# Fitting an antibody to a bacteriocin immunity protein

A tyrosine juts from a helix of our target, a bacteriocin immunity protein from an unclassified Streptococcus. Around it lies a site that mixes aromatic, aliphatic and polar side chains.

Target sequence, possibly a single domain: MMNYEKMITDVLNDPEVKQNQQLHTLFSKSLSRYLKNHDRTEIAYLVNDISYYLILNNYIAPKIVLDFATKTQKELHRLRGLGSALDMLATSILGFVIKEKVK

Starting antibody Fv: VH: DVQLVESGGGLVQPGGSRKLSCSASGFTFSDSVMHWVRQAPEKGLEWVAYISPRSGFIYYADTVKGRFTISRDDPKNTLFLQMTSLRSEDTAMYYCVREYYASPDGLDIFWGQGTTLTVSS VL: DIVMTQATSSVPVTPGESVSISCRSSKSLVFSNGNTALYWFLQRPGQSPQLLIYRGSTRASGVPDRFSGSGSGTAFTLTISRLEAEDVGVYYCMQMYQMPRTFGAGTKLELK

The two are predicted to dock like this:
């Protein structure tokens, strides 16, 4: 069982993330929502938002954020059946980014 | 067909407030990154703000930060720009812009027809 | 902010000609993964802008192959071969390397 509170806290403490207001705010808000009821749907939403960050920033992000998304992307399936195509695009974006990092 | 229809422009006095709206149809609004971009008559294009799906990310140009608020109402397929403390340099045609990715390599950017805001005494 | 410079403000053109439009950026627009964050838009008279080229050289859907983008680093070119009368309007380059996204001042193509 992954410890998402610790994983998000580690991201928030990363020097590159501290200097990135968009990412720091995203992870801070996601942690706050997650701590209310430990709903892993909040993790799925966070990973999905990381995918949009990647689109908006030409697939460049701090390594700890990419590692977080890679480790937690399985939660994206929790968005399936909520009447949204968000999980399919996010899965494609993360798959693209992971392939570019592995040679 | 993709449609973006902006409204809410017109004449406003300096220091005033105005809320622009953009009604969207023909696509899944909630999955799109939405932008406001403005064009002054003798100036070029200037990016103003964007908002990602579910309002996960919001960003403002420094020229409008603290005065403008972008928001979205996904159930109503509507994008908003709430503007306060308006200045004459905010006079422009304001475009609602959709950024959509069919795949990591498939980008489409669609612009609405615009709504004109005039800030003048 | 990244400054985008289109040094030529207006170019008189004749249908059938080839035309090149230049754009320079104050900072390299190439990411470490090889992506080029340079985009071209056309605004025809009385219309809103439309995307022509994204990521330096990829044509948007429905854009004729007479439009091509090239360049890298800080220098970029849009080339229009066999120009048609409908290609007149203002051409803008834009960068998406970093926020805020910034545009060049535009290059107007006008019929002679």
């Amino acid at each position: 069982m992954m410890n998402y509170e610790k994983m998000i806290t580690d991201v928030l403490n990363d020097p590159e993330v501290k200097q990135n207001q968009q990412l720091h705010t995203l992870f801070s808000k996601s942690l706050s929502r997650y701590l209310k009821n430990h709903d892993r749907t909040e993790i799925a939403y966070l990973v999905n938002d990381i995918s949009y960050y990647l689109i908006l920033n030409n697939y460049i992000a701090p390594k700890i954020v990419l590692d977080f998304a890679t480790k937690t992307q399985k939660e994206l399936h929790r968005l399936r059946g909520l009447g949204s195509a968000l999980d399919m695009l996010a899965t494609s974006i993360l798959g693209f980014v992971i392939k570019e990092k592995v040679k | 067909d993709v449609q973006l229809v902006e409204s809410g422009g017109g004449l406003v006095q300096p220091g005033g407030s105005r809320k622009l709206s953009c009604s969207a149809s023909g696509f899944t609004f909630s999955d799109s990154v939405m932008h406001w971009v403005r064009q002054a008559p003798e100036k070029g294009l200037e990016w103003v703000a964007y908002i990602s799906p579910r309002s996960g990310f919001i960003y403002y140009a420094d020229t409008v930060k603290g005065r403008f608020t972008i928001s979205r109402d996904d159930p109503k397929n509507t994008l908003f720009l709430q503007m306060t403390s308006l200045r004459s340099e905010d006079t422009a045609m304001y475009y609602c812009v959709r950024e959509y990715y069919a795949s990591p390599d498939g980008l489409d950017i669609f612009w609405g027809q615009g709504t004109t805001l005039t800030v003048s005494s | 902010d990244i400054v985008m410079t289109q040094a030529t403000s207006s170019v008189p053109v004749t249908p059938g000609e080839s035309v090149s439009i230049s754009c320079r950026s104050s900072k390299s627009l190439v990411f470490s993964n090889g992506n080029t964050a340079l985009y071209w838009f056309l605004q025809r008279p009385g219309q809103s802008p439309q995307l022509l080229i994204y990521r330096g050289s990829t044509r948007a859907s429905g854009v004729p192959d007479r439009f091509s983008g090239s360049g890298s680093g800080t220098a970029f070119t849009l080339t229009i071969s066999r120009l048609e009368a409908e290609d007149v309007g203002v051409y803008y380059c834009m960068q998406m390397y970093q926020m805020p996204r910034t545009f060049g001042a535009g290059t107007k193509l006008e019929l002679k």

Every structure and outcome here comes from computational modelling, with nothing measured. Numbering runs sequentially along each chain. H: and L: mark the antibody's heavy and light chains, and unprefixed residues, such as that tyrosine, Tyr52, belong to the target. Each mutant is built on and compared with the incumbent, the best design so far.

## 1. L:p.Phe31Tyr

L:Phe31, in CDR-L1, rests against the loop residues Asn58 and Ile60. With tyrosine in place, predicted binding stays level, and the incumbent remains. The new residue hydrogen-bonds to Asn58 but leaves Ile60, so a polar gain may offset a nonpolar loss.

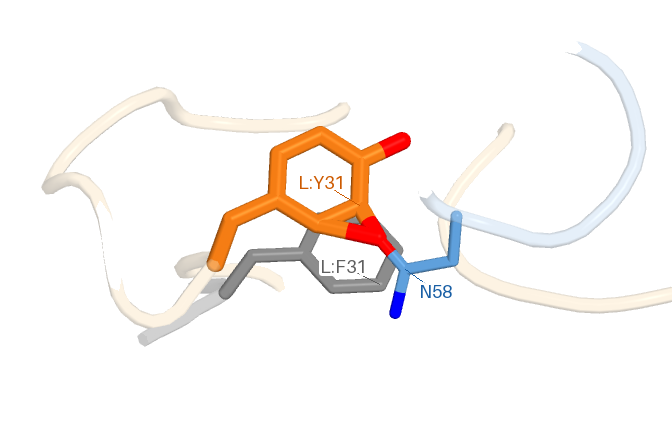
L:p.Phe31Tyr beside Asn58, with the old side chain gray, the new one orange and target residues blue. These views use one predicted model apiece and draw its polar contacts as dashes; the text counts only contacts that most of the models share.

## 2. H:p.Pro53Val and L:p.Tyr97Trp

H:Pro53, in CDR-H2, lies against Tyr52, while L:Tyr97, in CDR-L3, grazes Asn58. With both swaps, this binder is predicted to grip far worse, and both are dropped. No reliable pose emerges, and we cannot apportion the blame.

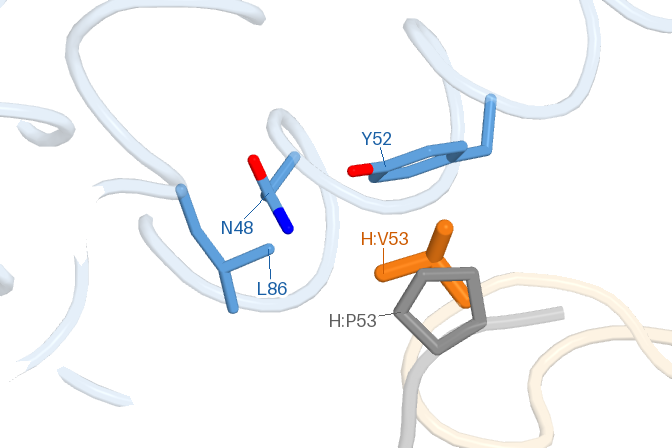
H:p.Pro53Val, overlaid on the incumbent's pose, near Asn48, Tyr52 and Leu86.

## 3. H:p.Asp31Gly and L:p.Ser32Gln

H:Asp31, in CDR-H1, touches Leu86 and hydrogen-bonds to Ser84 and, through its backbone, to Tyr52. L:Ser32, in CDR-L1, has no regular partner. Due to these swaps, the modelled interaction is undermined, so neither stays. The pose is uncertain. Losing the aspartate's contacts could matter, but neither swap is tested alone.

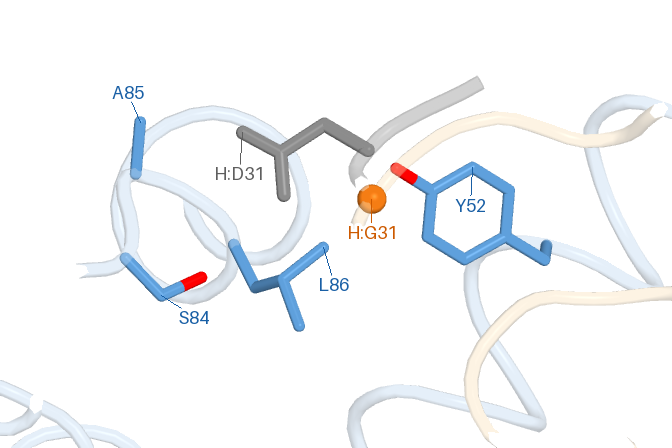
H:p.Asp31Gly, overlaid on the incumbent's pose, near Tyr52, Ser84 and Leu86.

## 4. H:p.Tyr101Gln

H:Tyr101, in CDR-H3, covers Ile55 and Leu89. With glutamine in place, predicted binding falls, and tyrosine stays. The mutant cannot be placed reliably, but a flexible amide is plausibly a poor substitute for a ring against these nonpolar residues.

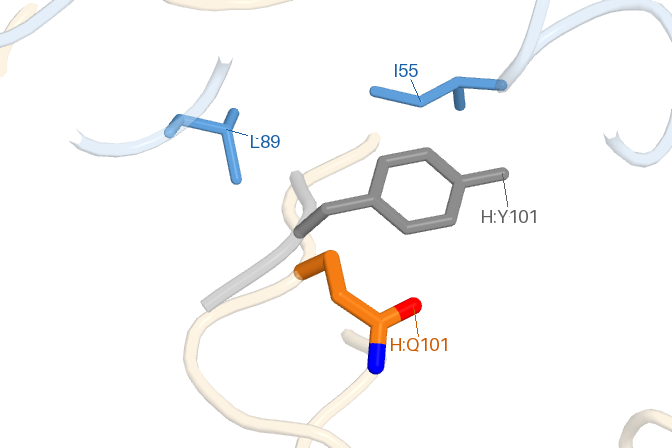
H:p.Tyr101Gln, overlaid on the incumbent's pose, near Ile55 and Leu89.

## 5. H:p.Pro104Trp

H:Pro104, in CDR-H3, nestles against Ser92, Ile93 and Phe96, and its backbone hydrogen-bonds to Tyr59. With tryptophan, this binder is expected to grip worse, so proline stays. No trustworthy pose is available. Tryptophan may be too bulky, or the loop may need proline's rigidity.

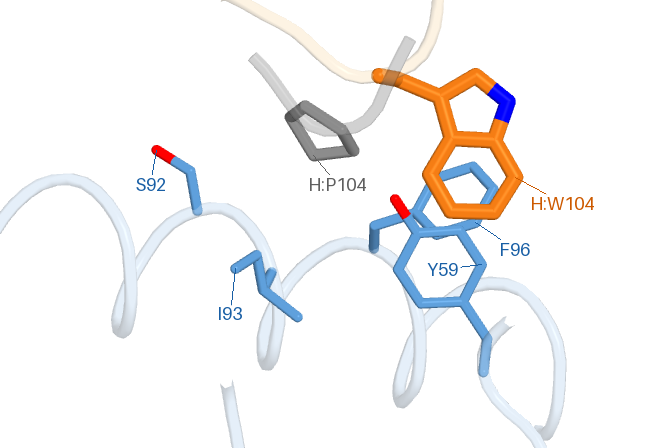
H:p.Pro104Trp, overlaid on the incumbent's pose, near Tyr59, Ser92, Ile93 and Phe96.

## 6. H:p.Phe57Leu and H:p.Glu99Gln

H:Phe57, in CDR-H2, contacts Gln22, Leu26, Asp49 and Tyr53. H:Glu99, in CDR-H3, brushes Leu56. Due to these swaps, the predicted interaction is reinforced, and this mutant becomes the incumbent.

Leucine trades Asp49 for Tyr52, and glutamine skims Ile55 and Leu56. H:Ser52 now meets Tyr52, and L:Arg101 hydrogen-bonds to the Leu56 backbone. Losses include the H:Arg54 salt bridge to Asp49 and the H:Asp31 bond to Tyr52. Better fit or removing a charge beside nonpolar residues could explain the gain, and we cannot separate them.

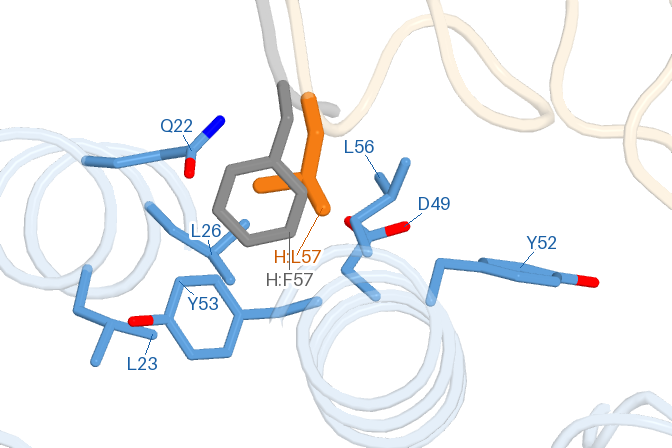
H:p.Phe57Leu among Gln22, Leu26, Asp49, Tyr52 and Tyr53.

## 7. L:p.Phe31Leu

L:Phe31 still lies against Asn58 and Ile60. With leucine in place, predicted binding rises, giving a new incumbent. The partners are unchanged, so contacts alone do not explain the gain. A smaller nonpolar group may simply sit more comfortably against this loop.

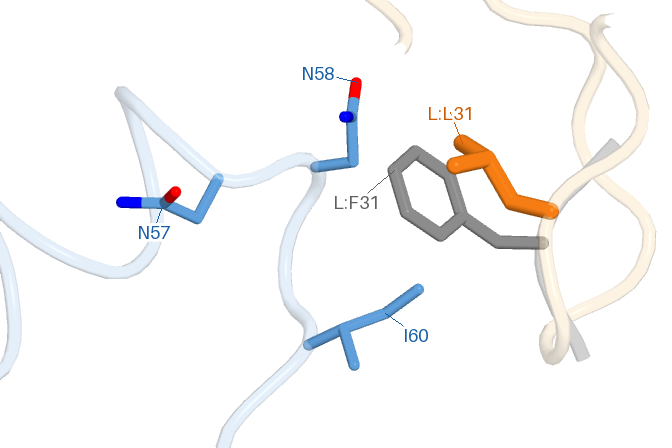
L:p.Phe31Leu beside Asn57, Asn58 and Ile60.

## 8. L:p.Arg55Thr

L:Arg55, in CDR-L2, only just reaches Tyr59. With threonine, this binder is predicted to grip worse, and arginine stays. Threonine finds no lasting partner and H:Pro104 loses Ile93, although the H:Arg54 salt bridge returns. The arginine may help position neighbouring CDR-H3.

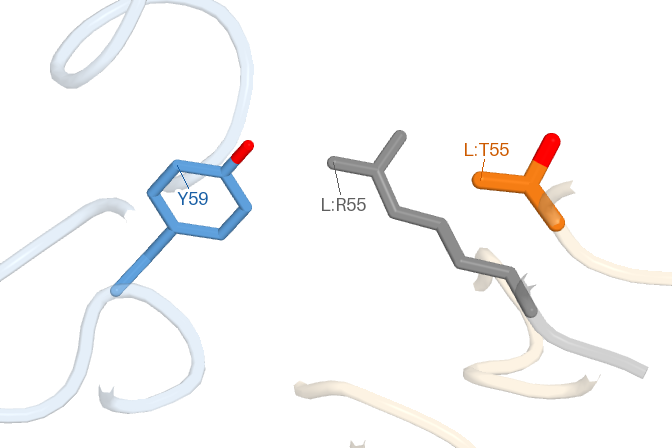
L:p.Arg55Thr near Tyr59.

## 9. H:p.Val33Ala and H:p.Pro53Val

H:Val33, in CDR-H1, touches Tyr52 and Leu56, and H:Pro53 also meets Tyr52. Due to these swaps, the modelled interaction is severely undermined, and both are discarded. Alanine loses both partners, the new valine retains Tyr52, and the pose shifts, breaking the hydrogen bond from H:Tyr50 to Gln22. Both mutants carrying H:p.Pro53Val fare far worse, which casts suspicion on that swap without isolating it.

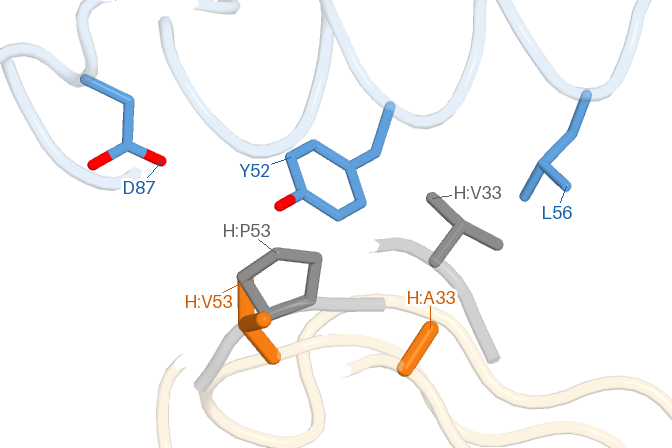
H:p.Val33Ala and H:p.Pro53Val near Tyr52, Leu56 and Asp87.

## 10. H:p.Tyr50Phe

H:Tyr50, in CDR-H2, hydrogen-bonds to Gln22 and leans on Leu56. With phenylalanine in place, predicted binding falls steeply, so tyrosine stays. The ring keeps Leu56, but the hydrogen bond vanishes and the pose moves. Only a hydroxyl has been removed, which suggests that it helps anchor the binder.

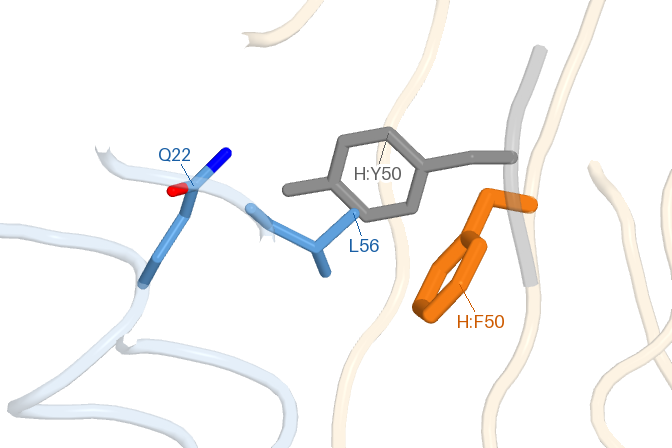
H:p.Tyr50Phe beside Gln22 and Leu56.

## 11. H:p.Ser52Ala

H:Ser52, in CDR-H2, sits against Tyr52. With alanine, this binder is expected to grip worse, and serine stays. The contact survives and the H:Arg54 salt bridge reappears, so the interface offers no clear explanation. The serine hydroxyl might support the loop's shape.

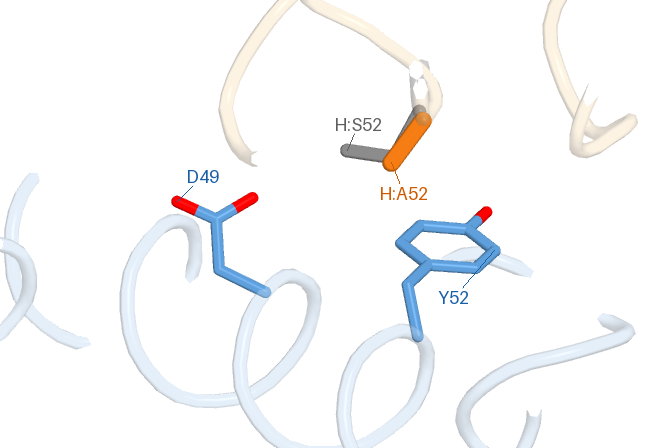
H:p.Ser52Ala near Asp49 and Tyr52.

## 12. H:p.Gly56Ser

H:Gly56, in CDR-H2, makes only glancing contact with Leu26 and Asp49. Due to this swap, the predicted interaction is reinforced, and the mutant takes over as incumbent. Serine touches and hydrogen-bonds to Asp49, while neighbouring H:Leu57 gains Leu56. A small hydroxyl seems well suited to reach the carboxylate without crowding it.

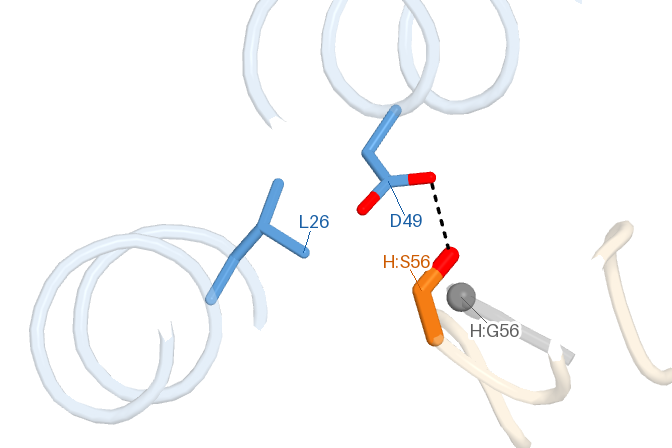
H:p.Gly56Ser beside Leu26 and Asp49.

## 13. H:p.Ser56Asn

H:Ser56 now holds that hydrogen bond to Asp49. With asparagine in place, predicted binding falls, and serine stays. Asparagine keeps the bond and adds contact with Leu26. The cost may come from pressing a larger polar group against a leucine.

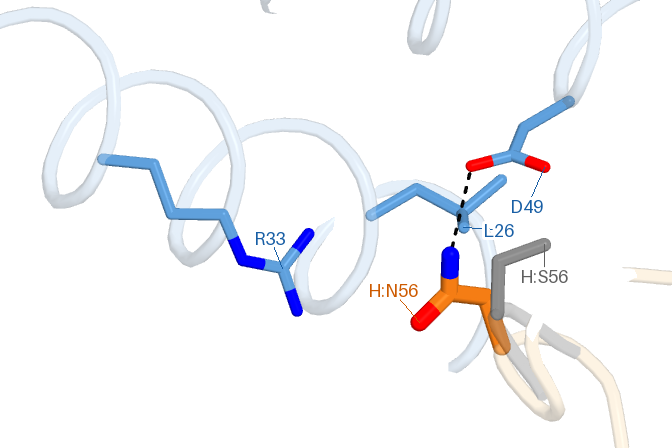
H:p.Ser56Asn near Leu26, Arg33 and Asp49.

## 14. L:p.Met96Asn

L:Met96, in CDR-L3, hydrogen-bonds to Asn58 through its backbone. With asparagine, this binder is predicted to grip about the same, and the incumbent stands. The bond persists, though H:Asp105 loses Phe96. The tolerance probably reflects a contact that needs no particular side chain.

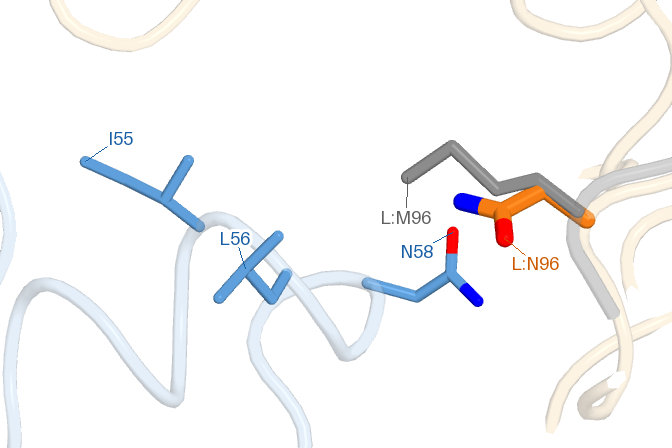
L:p.Met96Asn near Ile55, Leu56 and Asn58.

## 15. H:p.Tyr50Val

H:Tyr50 still links Gln22 and Leu56. Due to this swap, the modelled interaction is undermined, and tyrosine is retained. Valine keeps Leu56 but cannot hydrogen-bond to Gln22. H:Tyr59 picks up contacts with Gln22, Leu56 and Asn57, which may explain why valine costs less than phenylalanine. Both results point to the hydroxyl.

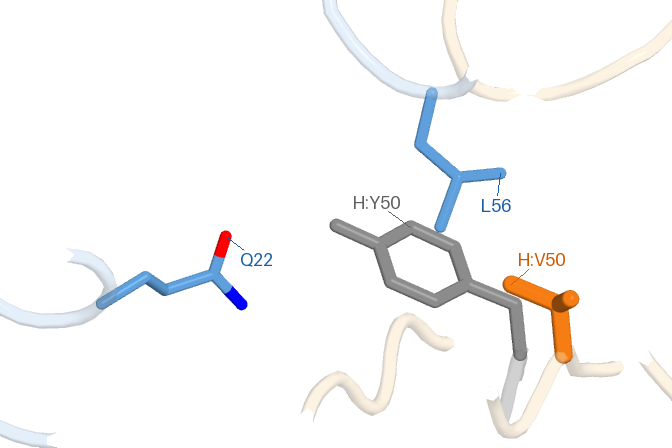
H:p.Tyr50Val beside Gln22 and Leu56.

## 16. L:p.Tyr97Lys

L:Tyr97 lies at the fringe of Asn58. With lysine in place, predicted binding stays level, so the swap is not adopted. Lysine is equally peripheral, which probably explains the tolerance. Elsewhere, H:Asp31 no longer sits close to the like-charged Asp87, with no evident net benefit.

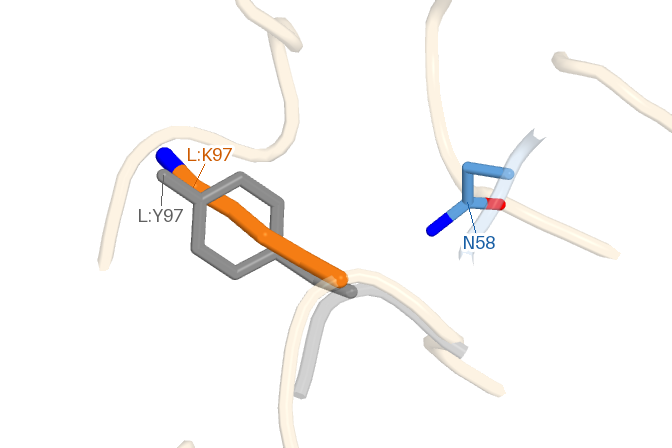
L:p.Tyr97Lys near Asn58.

## 17. H:p.Ser56Asn and H:p.Ile58Thr

H:Ser56 bonds to Asp49, and H:Ile58, also in CDR-H2, grazes Gln22. With both swaps, this binder is expected to grip far worse, and neither is kept. Asparagine again meets Leu26 and Asp49, and the threonine backbone hydrogen-bonds to Gln22. However, H:Leu57 loses Leu56 and L:Asn33 loses Ile60. Asparagine alone costs less, so threonine appears to add harm in this pairing.

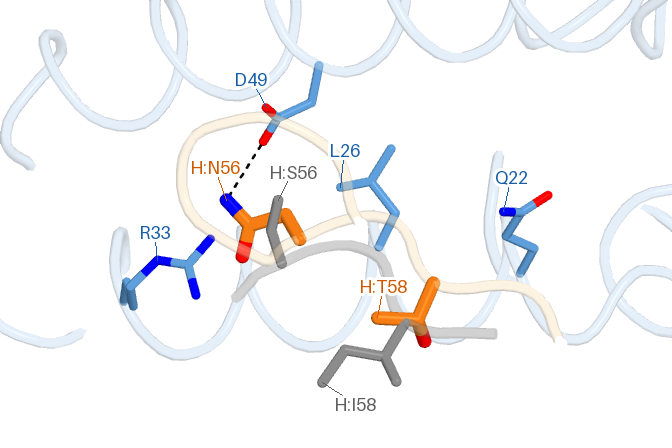
H:p.Ser56Asn and H:p.Ile58Thr near Gln22, Leu26, Arg33 and Asp49.

## The resulting design

Mutant 12 is the overall best, carrying H:p.Gly56Ser, H:p.Phe57Leu, H:p.Glu99Gln and L:p.Phe31Leu. It is predicted to bind far better than the starting antibody, and its interface is modelled with confidence.

Final sequence: VH: DVQLVESGGGLVQPGGSRKLSCSASGFTFSDSVMHWVRQAPEKGLEWVAYISPRSSLIYYADTVKGRFTISRDDPKNTLFLQMTSLRSEDTAMYYCVRQYYASPDGLDIFWGQGTTLTVSS VL: DIVMTQATSSVPVTPGESVSISCRSSKSLVLSNGNTALYWFLQRPGQSPQLLIYRGSTRASGVPDRFSGSGSGTAFTLTISRLEAEDVGVYYCMQMYQMPRTFGAGTKLELK

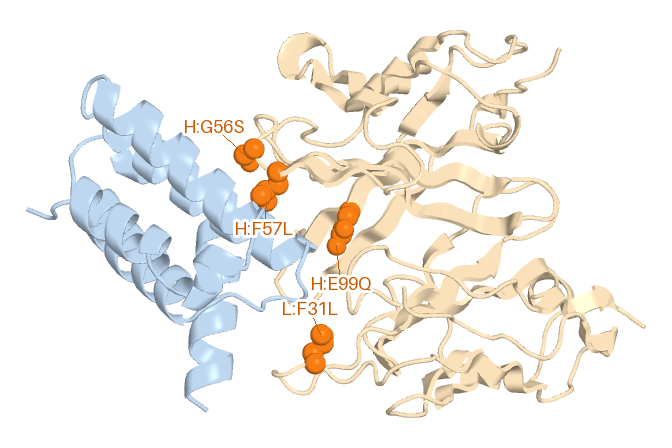
The whole final complex, with the target pale blue, the binder pale orange and side chains that differ from the start as orange spheres.

## What this target wants

Around Tyr52 and Leu56, the predictions favor compact side chains: H:Val33, H:Ser52, H:Pro53 and H:Leu57. They also favor neutral H:Gln99 beside Ile55, though it and H:Leu57 are only tested together. Hydroxyls serve two polar partners, with H:Tyr50 reaching Gln22 and the small H:Ser56 reaching Asp49.

In CDR-H3, the preference is for aromatic H:Tyr101 against Ile55 and Tyr59, and for H:Pro104 against Ser92, Ile93 and Phe96. The loop bearing Asn58 and Ile60 suits nonpolar L:Leu31, while L:Met96 and L:Tyr97 each tolerate a polar substitute.

The predictions argue against stripping the hydroxyl from H:Tyr50 or H:Ser52, enlarging H:Ser56 or H:Pro104, and shortening L:Arg55. They also discourage chasing contacts for their own sake, since the H:Arg54 salt bridge to Asp49 returns in mutants that fare worse and is absent from the best design.